The target was the ribonuclease P protein component from Mycoplasmatota.

Target sequence: MKKKYRLQKSWEFDAVIKTGKQLVNSYLIMYYESAPNFKIGITVPKKFCNAVKRNYYKRQVKAILHSLGIYNLNFHFVLILRKSFLNLNFQSKHNTTKKLFNKFHEK

Starting nanobody, numbered sequentially along the chain: DVQLVESGGGLVQAGGSLRLSCAASGFNVSDNSMYWGRQAPGKGREWVSDIAGGNGGTYYASSVKGRFTISRDNAKNTLYLQMNNLKPEDTALYYCVKLAFLGGMDVDFVWGQGTQVTVSS

Here is the predicted structure of the unmutated complex.
Amino acid sequence: MKKKYRLQKSWEFDAVIKTGKQLVNSYLIMYYESAPNFKIGITVPKKFCNAVKRNYYKRQVKAILHSLGIYNLNFHFVLILRKSFLNLNFQSKHNTTKKLFNKFHEK
Amino acid sequence: DVQLVESGGGLVQAGGSLRLSCAASGFNVSDNSMYWGRQAPGKGREWVSDIAGGNGGTYYASSVKGRFTISRDNAKNTLYLQMNNLKPEDTALYYCVKLAFLGGMDVDFVWGQGTQVTVSS
């Protein structure tokens, strides 16, 4: 995932969260905000696992997002991984992430 | 300074109803996405329902959809869960939950102490 597609500043993250706009499924929580360009932040709650594992899960999600072709959306996103997501195999992680973004398009 | 105090649990027969309350302090429930979670005996915690901040909408787990309704009263800063047609499998400790932002992009969840719901057959 290119650096330009990542939320990098804490105020960018805070702005998306403050909208209170979210979509949720059994595995993921997605906050969103209209924006002139695409950005996304991926986070795993600290209580779920150590930093090495959190970075591993973030890399898996980055790979999934790349395959979904969503970088043209004019939104900033924050994607929070639920504990149930971490237990999925990669194909199931891919499918549930795809379903959540499909739901976002239909709303 | 963030506090979440659940109440309204109890013993109820199957088919009955309860309304849970979560009194919040230290933040406005109107501006925040709020959650109900539960933990049944011998099981892990599961998400039951949520309500987005503003008018962003609601979500329900498939096991409770059509039976449970999440709502809030912004003037009282209180979150509710109306539970109808209760089943023995709904027996659990029910928690009010808020997302906590720890700085940067680090997040965690703040869980209240919980209120016990017991549904007898």
């Amino acid at each position: 995932m290119k650096k330009k597609y990542r939320l990098q500043k804490s105020w960018e993250f805070d702005a998306v969260i403050k909208t209170g706009k979210q979509l949720v499924n059994s595995y993921l929580i997605m906050y969103y905000e209209s924006a002139p360009n695409f950005k996304i932040g991926i986070t795993v709650p600290k209580k779920f696992c150590n930093a090495v594992k959190r970075n591993y899960y973030k890399r898996q999600v980055k790979a999934i997002l790349h395959s979904l072709g969503i970088y043209n959306l004019n939104f900033h996103f924050v994607l929070i991984l639920r504990k149930s997501f971490l237990n999925l195999n990669f194909q199931s992680k891919h499918n549930t992430t795809k379903k959540l973004f499909n739901k976002f398009h239909e709303k | 300074d963030v506090q979440l105090v659940e109440s309204g649990g109890g013993l109820v027969q199957a088919g009955g109803s309860l309304r849970l309350s979560c009194a919040a302090s230290g933040f406005n429930v109107s501006d925040n996405s709020m959650y109900w979670g539960r933990q049944a005996p011998g099981k892990g915690r599961e998400w039951v329902s949520d309500i987005a901040g503003g008018n962003g909408g609601t979500y329900y787990a498939s096991s409770v959809k059509g039976r449970f309704t999440i709502s809030r009263d912004n003037a009282k800063n209180t979150l509710y869960l109306q539970m109808n047609n209760l089943k023995p499998e709904d027996t659990a400790l029910y928690y009010c939950v808020k997302l906590a932002f720890l700085g940067g992009m680090d997040v965690d969840f703040v869980w209240g102490q919980g209120t016990q719901v017991t549904v007898s057959s």

All structures and outcomes described here were predicted computationally, and none was tested by experiment.

The first design changed binder phenylalanine 101 to leucine in CDR3, where the aromatic ring had rested against target Phe13 and Ile17. The predicted interface was better than that of the starting nanobody, and this design became the running best. Leu101 kept the Ile17 contact and exchanged Phe13 for target Asp14, suggesting that a smaller, branched hydrophobic side chain fitted this helix better.

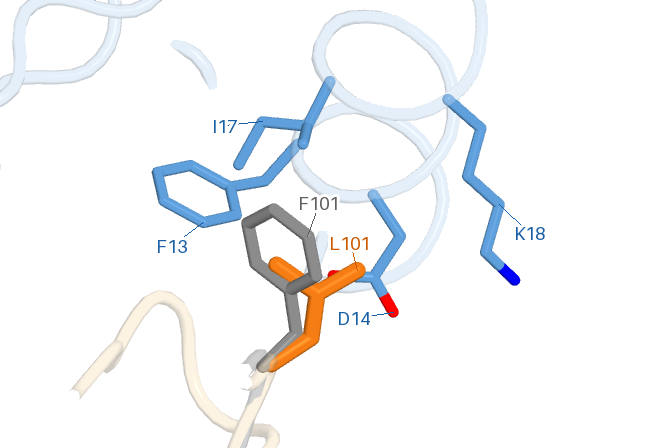
Phenylalanine 101 (gray) to leucine (orange), with target Phe13, Asp14, Ile17 and Lys18 in blue. Throughout, dashed lines are the polar contacts of just the one model drawn; a bond that most other predictions lack is treated as absent in the text.

The next design changed alanine 52 to leucine at a CDR2 position touching target Gln22. Predicted binding was roughly preserved, and the mutation was not kept. Leu52 reached target Lys21 and Tyr31 as well as Gln22, while binder Asp108 gained a hydrogen bond to the backbone of target Lys47. The added contacts brought no evident benefit.

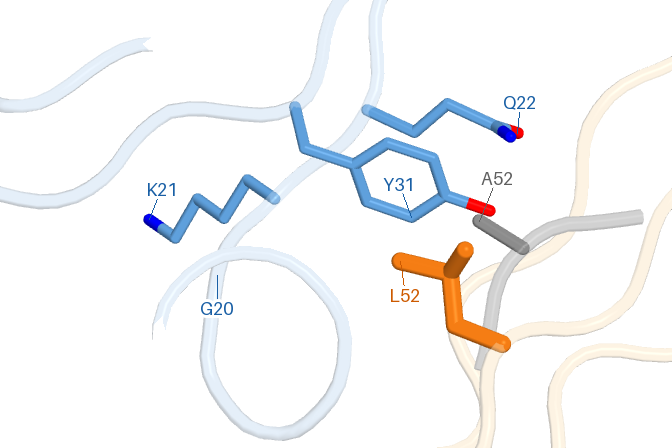
Alanine 52 to leucine, with target Gly20, Lys21, Gln22 and Tyr31.

Two CDR3 mutations followed, leucine 99 to isoleucine and aspartate 108 to phenylalanine. Leu99 had contacted target Ile17, Tyr31 and Ile80, and Asp108 had lain against target Lys47. Relative to the running best, the design was predicted to bind far worse, and it could not be placed reliably on the target. Altered branching at a hydrophobic patch or loss of an acid beside a lysine could have been responsible.

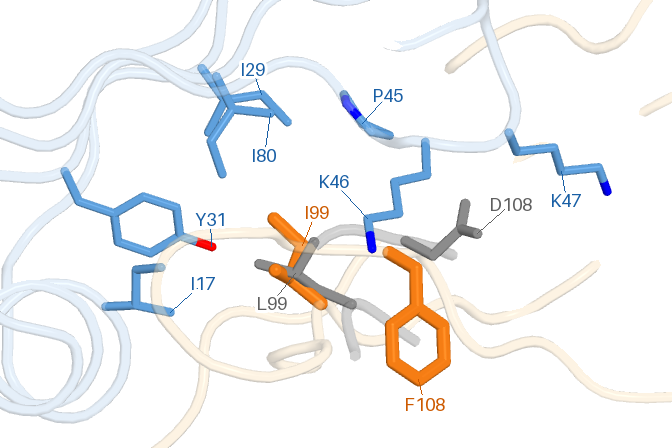
Leucine 99 to isoleucine and aspartate 108 to phenylalanine, with target Ile17, Tyr31, Lys46, Lys47 and Ile80.

Glycine 53 to alanine and glycine 54 to tyrosine in CDR2 were combined with phenylalanine 109 to valine in CDR3. Gly53 had grazed target Thr19 and Gly20, Gly54 had lacked a steady partner, and Phe109 had touched target Pro45 and Phe48. The combination appeared to help modelled binding and was carried forward.

Ala53 brushed target Gln22, and Tyr54 lay against target Lys21. Val109 retained Pro45 and made a backbone hydrogen bond with target Lys47. Binder framework residue Trp47 gained contacts with target Val24, Asn25 and Ser26, although binder Met105 lost its backbone hydrogen bond to target Thr43. The nanobody may have settled into a better fit, but no single mutation could be credited.

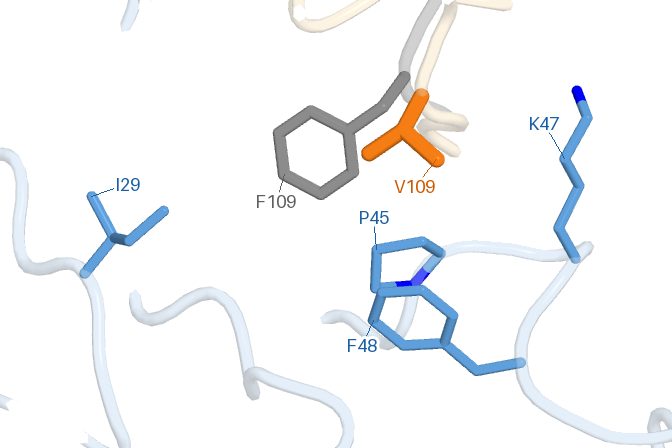
Phenylalanine 109 to valine, with target Ile29, Pro45, Lys47 and Phe48.

Another CDR3 design paired glycine 104 to asparagine with aspartate 106 to glutamate. Gly104 had lightly touched target Ser10, and Asp106 had formed a salt bridge with target Lys46. The pair was predicted to enhance affinity and joined the running best. Asn104 made a backbone hydrogen bond with Ser10, whereas Glu106 only skimmed target Phe13, Thr43 and Lys46. The new bond or an adjusted loop shape may have outweighed the lost salt bridge, though the two effects were not separated.

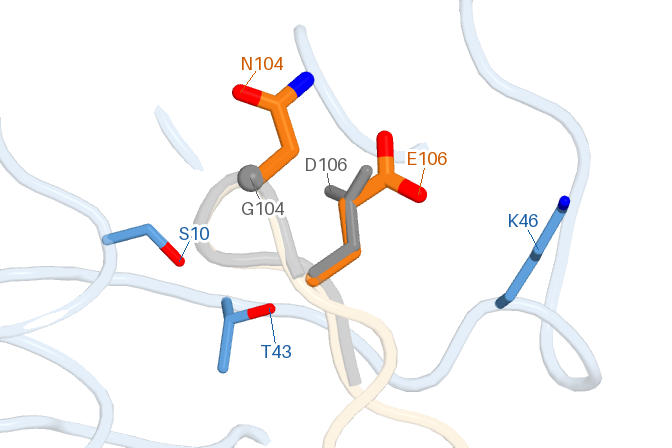
Glycine 104 to asparagine and aspartate 106 to glutamate, with target Ser10, Thr43 and Lys46.

Tyrosine 54 to glutamate, tyrosine 59 to histidine and aspartate 108 to glutamine came next. In CDR2, Tyr54 had touched target Lys21, while Tyr59 had contacted target Val24 and hydrogen-bonded to the Gln22 backbone. Asp108 had hydrogen-bonded to the backbone of target Lys46 and Lys47. The computed interface was far worse than that of the running best. No dependable binding orientation emerged, perhaps because separate attachment points were disturbed together.

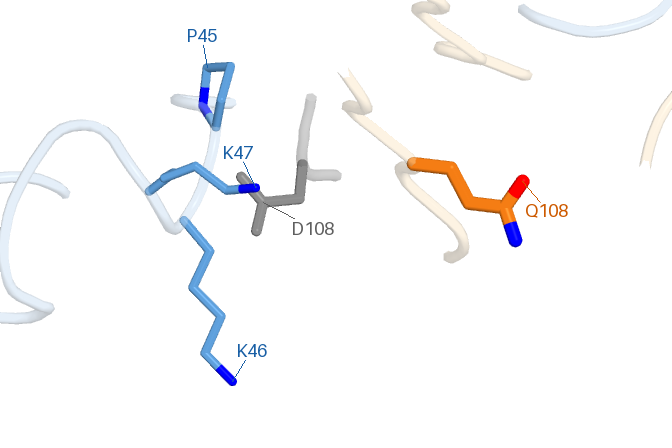
Aspartate 108 to glutamine, overlaid on the earlier pose, with target Pro45, Lys46 and Lys47.

Aspartate 50 to leucine was tried with leucine 101 to isoleucine. Asp50, in CDR2, had formed a salt bridge with target Arg82, a hydrogen bond with Gln22 and a contact with Val24. Leu101 had lain along target Asp14, Ile17 and Lys18. Predicted binding was greatly diminished, and the structure of the complex became uncertain. Leucine cannot replace the polar bonds of Asp50, a plausible cause, although isoleucine may also have fitted the helix poorly.

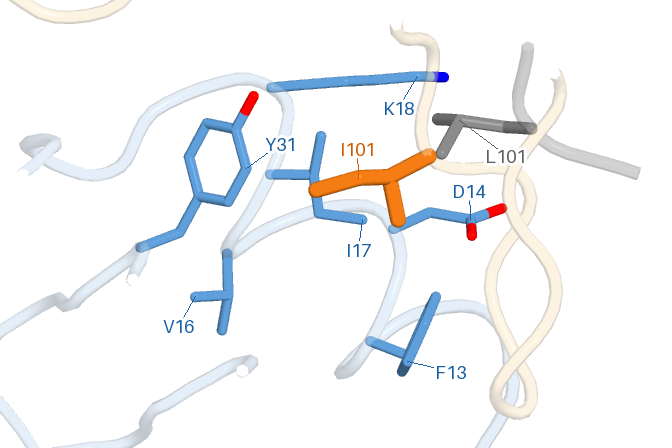
Leucine 101 to isoleucine, overlaid on the earlier pose, with target Phe13, Asp14, Ile17 and Lys18.

The following design carried tyrosine 54 to aspartate, asparagine 104 to leucine and aspartate 108 to methionine. On the target, the original residues had engaged Lys21, Ser10 and the Lys46–Lys47 pair, respectively. Compared with the running best, it was expected to bind far worse, and its contacts could not be assigned. Loss of the ring at 54 or the hydrogen-bonding carboxylate at 108 may have contributed.

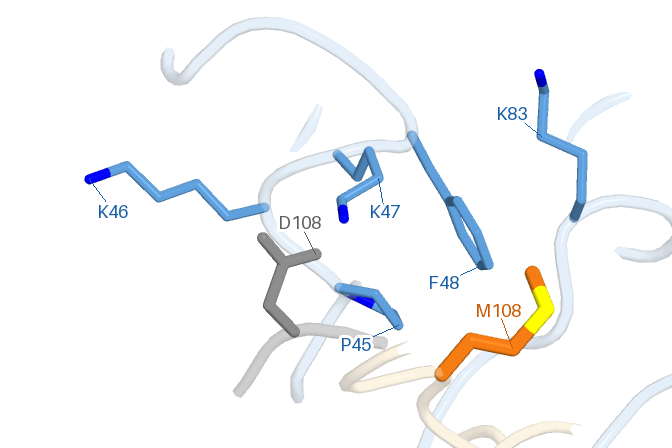
Aspartate 108 to methionine, overlaid on the earlier pose, with target Pro45, Lys46, Lys47 and Phe48.

Alanine 52 to leucine was then applied to the updated running best, where Ala52 still touched target Gln22. This time it appeared to hurt modelled binding severely. Leu52 contacted only Gln22, and contacts disappeared between binder Ser33 and target Tyr31, binder Asp50 and target Val24, and binder Met105 and target Lys9. The intervening mutations may have left less room for a side chain that had previously been tolerated.

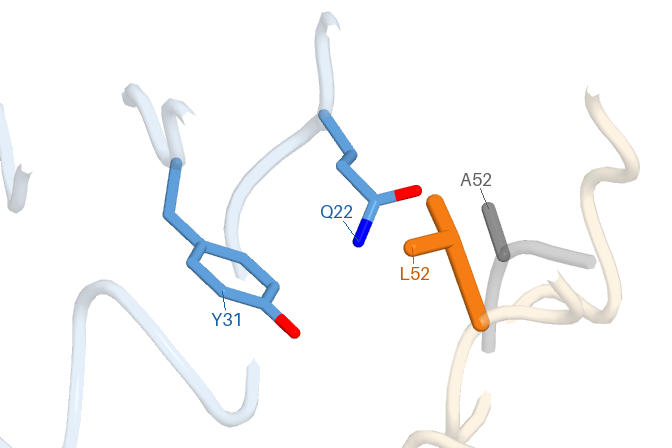
Alanine 52 to leucine, with target Gln22 and Tyr31.

Tyrosine 54 to phenylalanine removed only the hydroxyl from the ring resting on target Lys21. The mutation was predicted to be strongly affinity-reducing, and no trustworthy complex was obtained. This suggested a role for the hydroxyl in this background, but the contacts did not explain it: Tyr54 had shown no hydrogen bond to the target, and earlier designs had docked with glycine there.

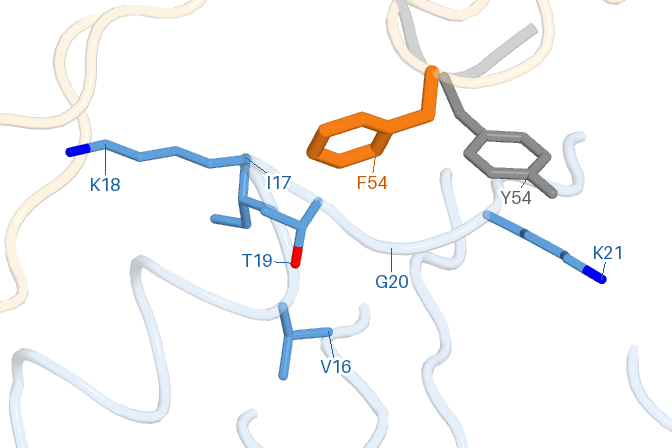
Tyrosine 54 to phenylalanine, overlaid on the earlier pose, with target Thr19, Gly20 and Lys21.

Tyrosine 54 to proline, asparagine 104 to serine and methionine 105 to phenylalanine were introduced together. Tyr54 and Asn104 had met target Lys21 and Ser10, while Met105 had extended across target Leu7, Gln8, Lys9 and Phe13. The predicted interface was much poorer than that of the running best, with no settled binding mode. Proline may have distorted CDR2, or a rigid ring may have failed to fit where flexible methionine had.

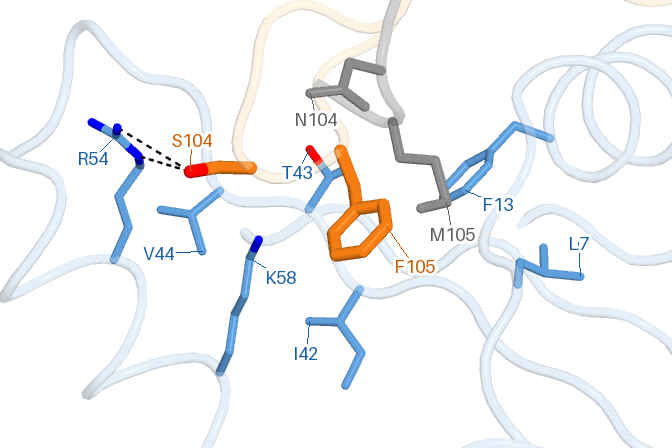
Methionine 105 to phenylalanine and asparagine 104 to serine, with target Leu7, Phe13, Thr43 and Val44.

Tyrosine 54 to glutamate was next tested alone, placing an acid at the position beside target Lys21. The mutant's computed binding was sharply diminished, and its position on the target was unresolved. The chance of pairing opposite charges apparently did not make up for the loss of tyrosine.

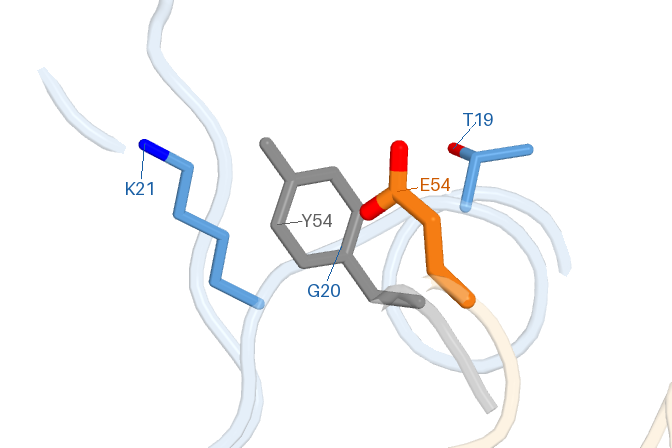
Tyrosine 54 to glutamate, overlaid on the earlier pose, with target Thr19, Gly20 and Lys21.

Aspartate 108 to tryptophan replaced the residue that had nestled against target Lys46 and Lys47 and bonded to their backbone. Relative to the running best, the design was predicted to bind much more weakly, and it yielded no reliable contacts. A bulky, neutral indole probably could not substitute for a small hydrogen-bond acceptor at this positively charged site.

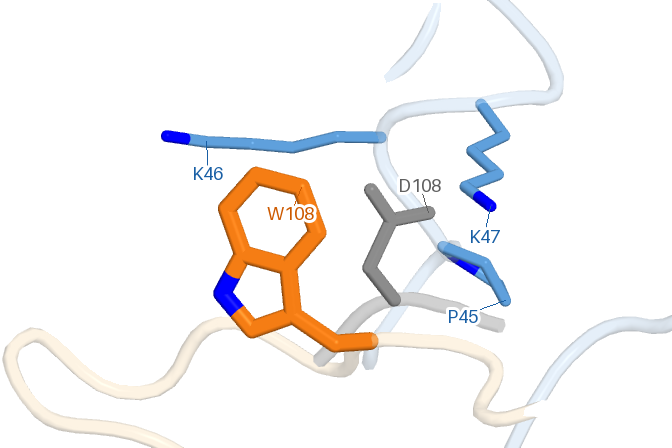
Aspartate 108 to tryptophan, with target Pro45, Lys46 and Lys47.

Glycine 103 to glutamate altered a CDR3 residue that had made only glancing contact with target Ser10. It seemed to harm predicted binding greatly, leaving the docking uncertain. So slight a contact did not account for the result, but the loop may have needed glycine's small size or backbone freedom.

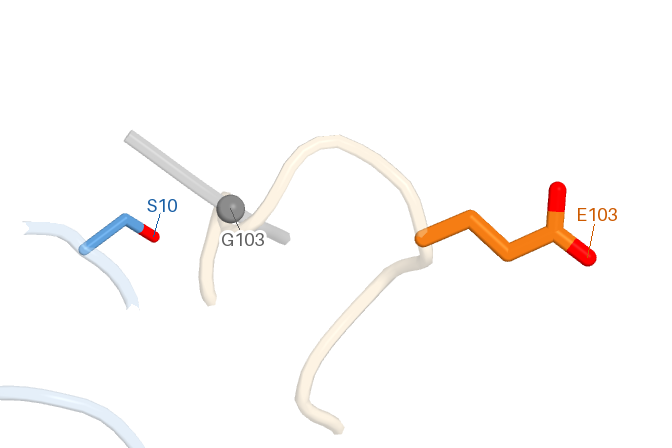
Glycine 103 to glutamate, overlaid on the earlier pose, with target Ser10.

Serine 33 to tyrosine in CDR1 was combined with aspartate 50 to glutamate and alanine 52 to histidine. The original residues had converged on target Gln22, Ser33 and Asp50 through hydrogen bonds. Ser33 had also touched target Tyr31, and Asp50 had engaged target Val24 and Arg82. The set was predicted to reduce affinity markedly.

Tyr33 lay against target Gln22 and Ile29, Glu50 kept only the Arg82 salt bridge, and His52 scarcely reached Gln22. Binder Trp47 also lost target Asn25. The larger side chains had probably disrupted the close polar network around Gln22, and the surviving salt bridge did not compensate.

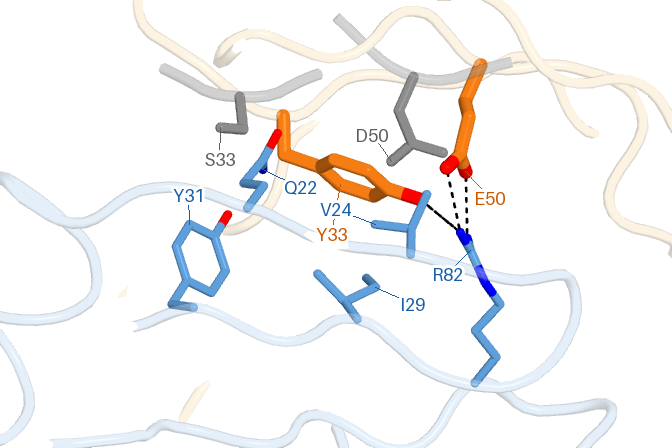
Serine 33 to tyrosine and aspartate 50 to glutamate, with target Gln22, Val24, Ile29, Tyr31 and Arg82.

Glycine 103 to histidine put a ring at the position that had brushed target Ser10. The modelled interface was far inferior to that of the running best, and no bound arrangement was well supported. Because chemically different side chains had fared alike here, crowding or backbone strain seemed a likelier cause than charge.

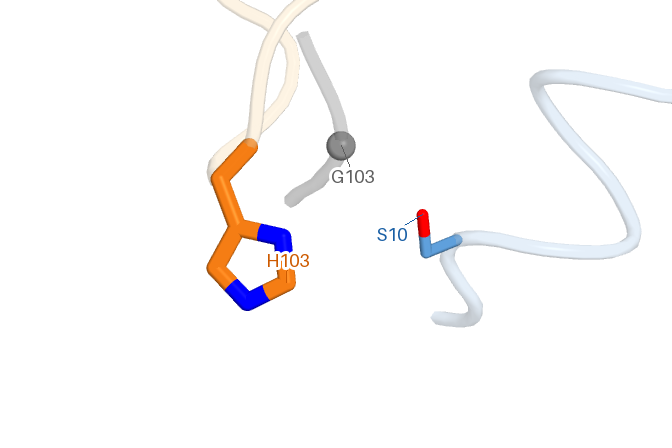
Glycine 103 to histidine, overlaid on the earlier pose, with target Ser10.

Aspartate 50 to glycine and aspartate 108 to glutamine were made together. Asp50 had bonded to target Gln22 and Arg82, and Asp108 to the backbone of target Lys46 and Lys47. Expected binding was severely diminished, and the nanobody could not be positioned with confidence. Removing carboxylates from two basic sites was a plausible reason, though the share of each was unknown.

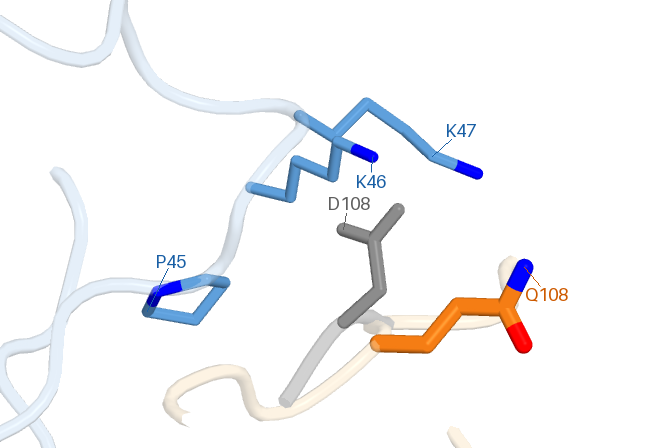
Aspartate 108 to glutamine, overlaid on the earlier pose, with target Pro45, Lys46 and Lys47.

Aspartate 108 to tyrosine exchanged the acid at target Lys46 and Lys47 for a polar aromatic residue. Against the running best, the design was predicted to bind far worse and gave no credible docked structure. As with tryptophan, the result suggested that this site favored a compact, negatively charged group.

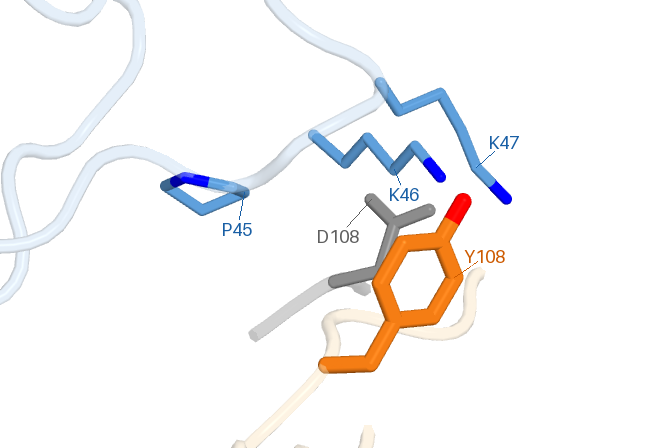
Aspartate 108 to tyrosine, overlaid on the earlier pose, with target Pro45, Lys46 and Lys47.

The best design overall was the fifth, which carried Ala53, Tyr54, Leu101, Asn104, Glu106 and Val109. Its interface was modelled with confidence, and it was predicted to bind far better than the starting nanobody.

Final sequence: DVQLVESGGGLVQAGGSLRLSCAASGFNVSDNSMYWGRQAPGKGREWVSDIAAYNGGTYYASSVKGRFTISRDNAKNTLYLQMNNLKPEDTALYYCVKLALLGNMEVDVVWGQGTQVTVSS

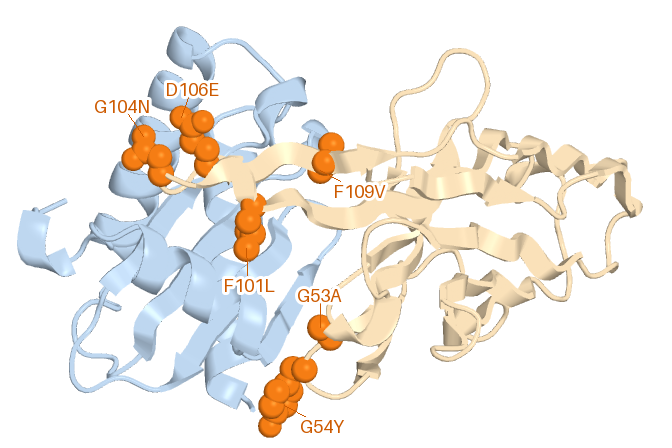
The whole final complex, with the target pale blue, the binder pale orange and side chains that differ from the start as orange spheres.

Overall, the predictions favored a binder with hydrophobic CDR3 contacts supported by short acidic side chains. Leu99, Leu101, Met105 and Val107 covered the target surface around Phe13, Ile17 and Tyr31, while Val107 and Val109 made backbone hydrogen bonds with target Lys46 and Lys47. Aspartate was preferred at binder position 108 beside those lysines and, judging only from combined mutations, at 50 opposite target Arg82. Small residues at binder positions 33 and 52 suited the space around target Gln22, and tyrosine at 54 suited target Lys21. Binder Trp47 and Tyr59 added aromatic contacts around target Val24, as did binder Trp111 at target Lys47 and Phe48.

The predictions disfavored replacing binder Gly103, substituting even phenylalanine for Tyr54, placing large neutral residues at 108, or adding bulk near target Gln22. Extra contacts or a retained salt bridge did not by themselves signal better predicted binding, and a mutation tolerated in one background could be costly in another.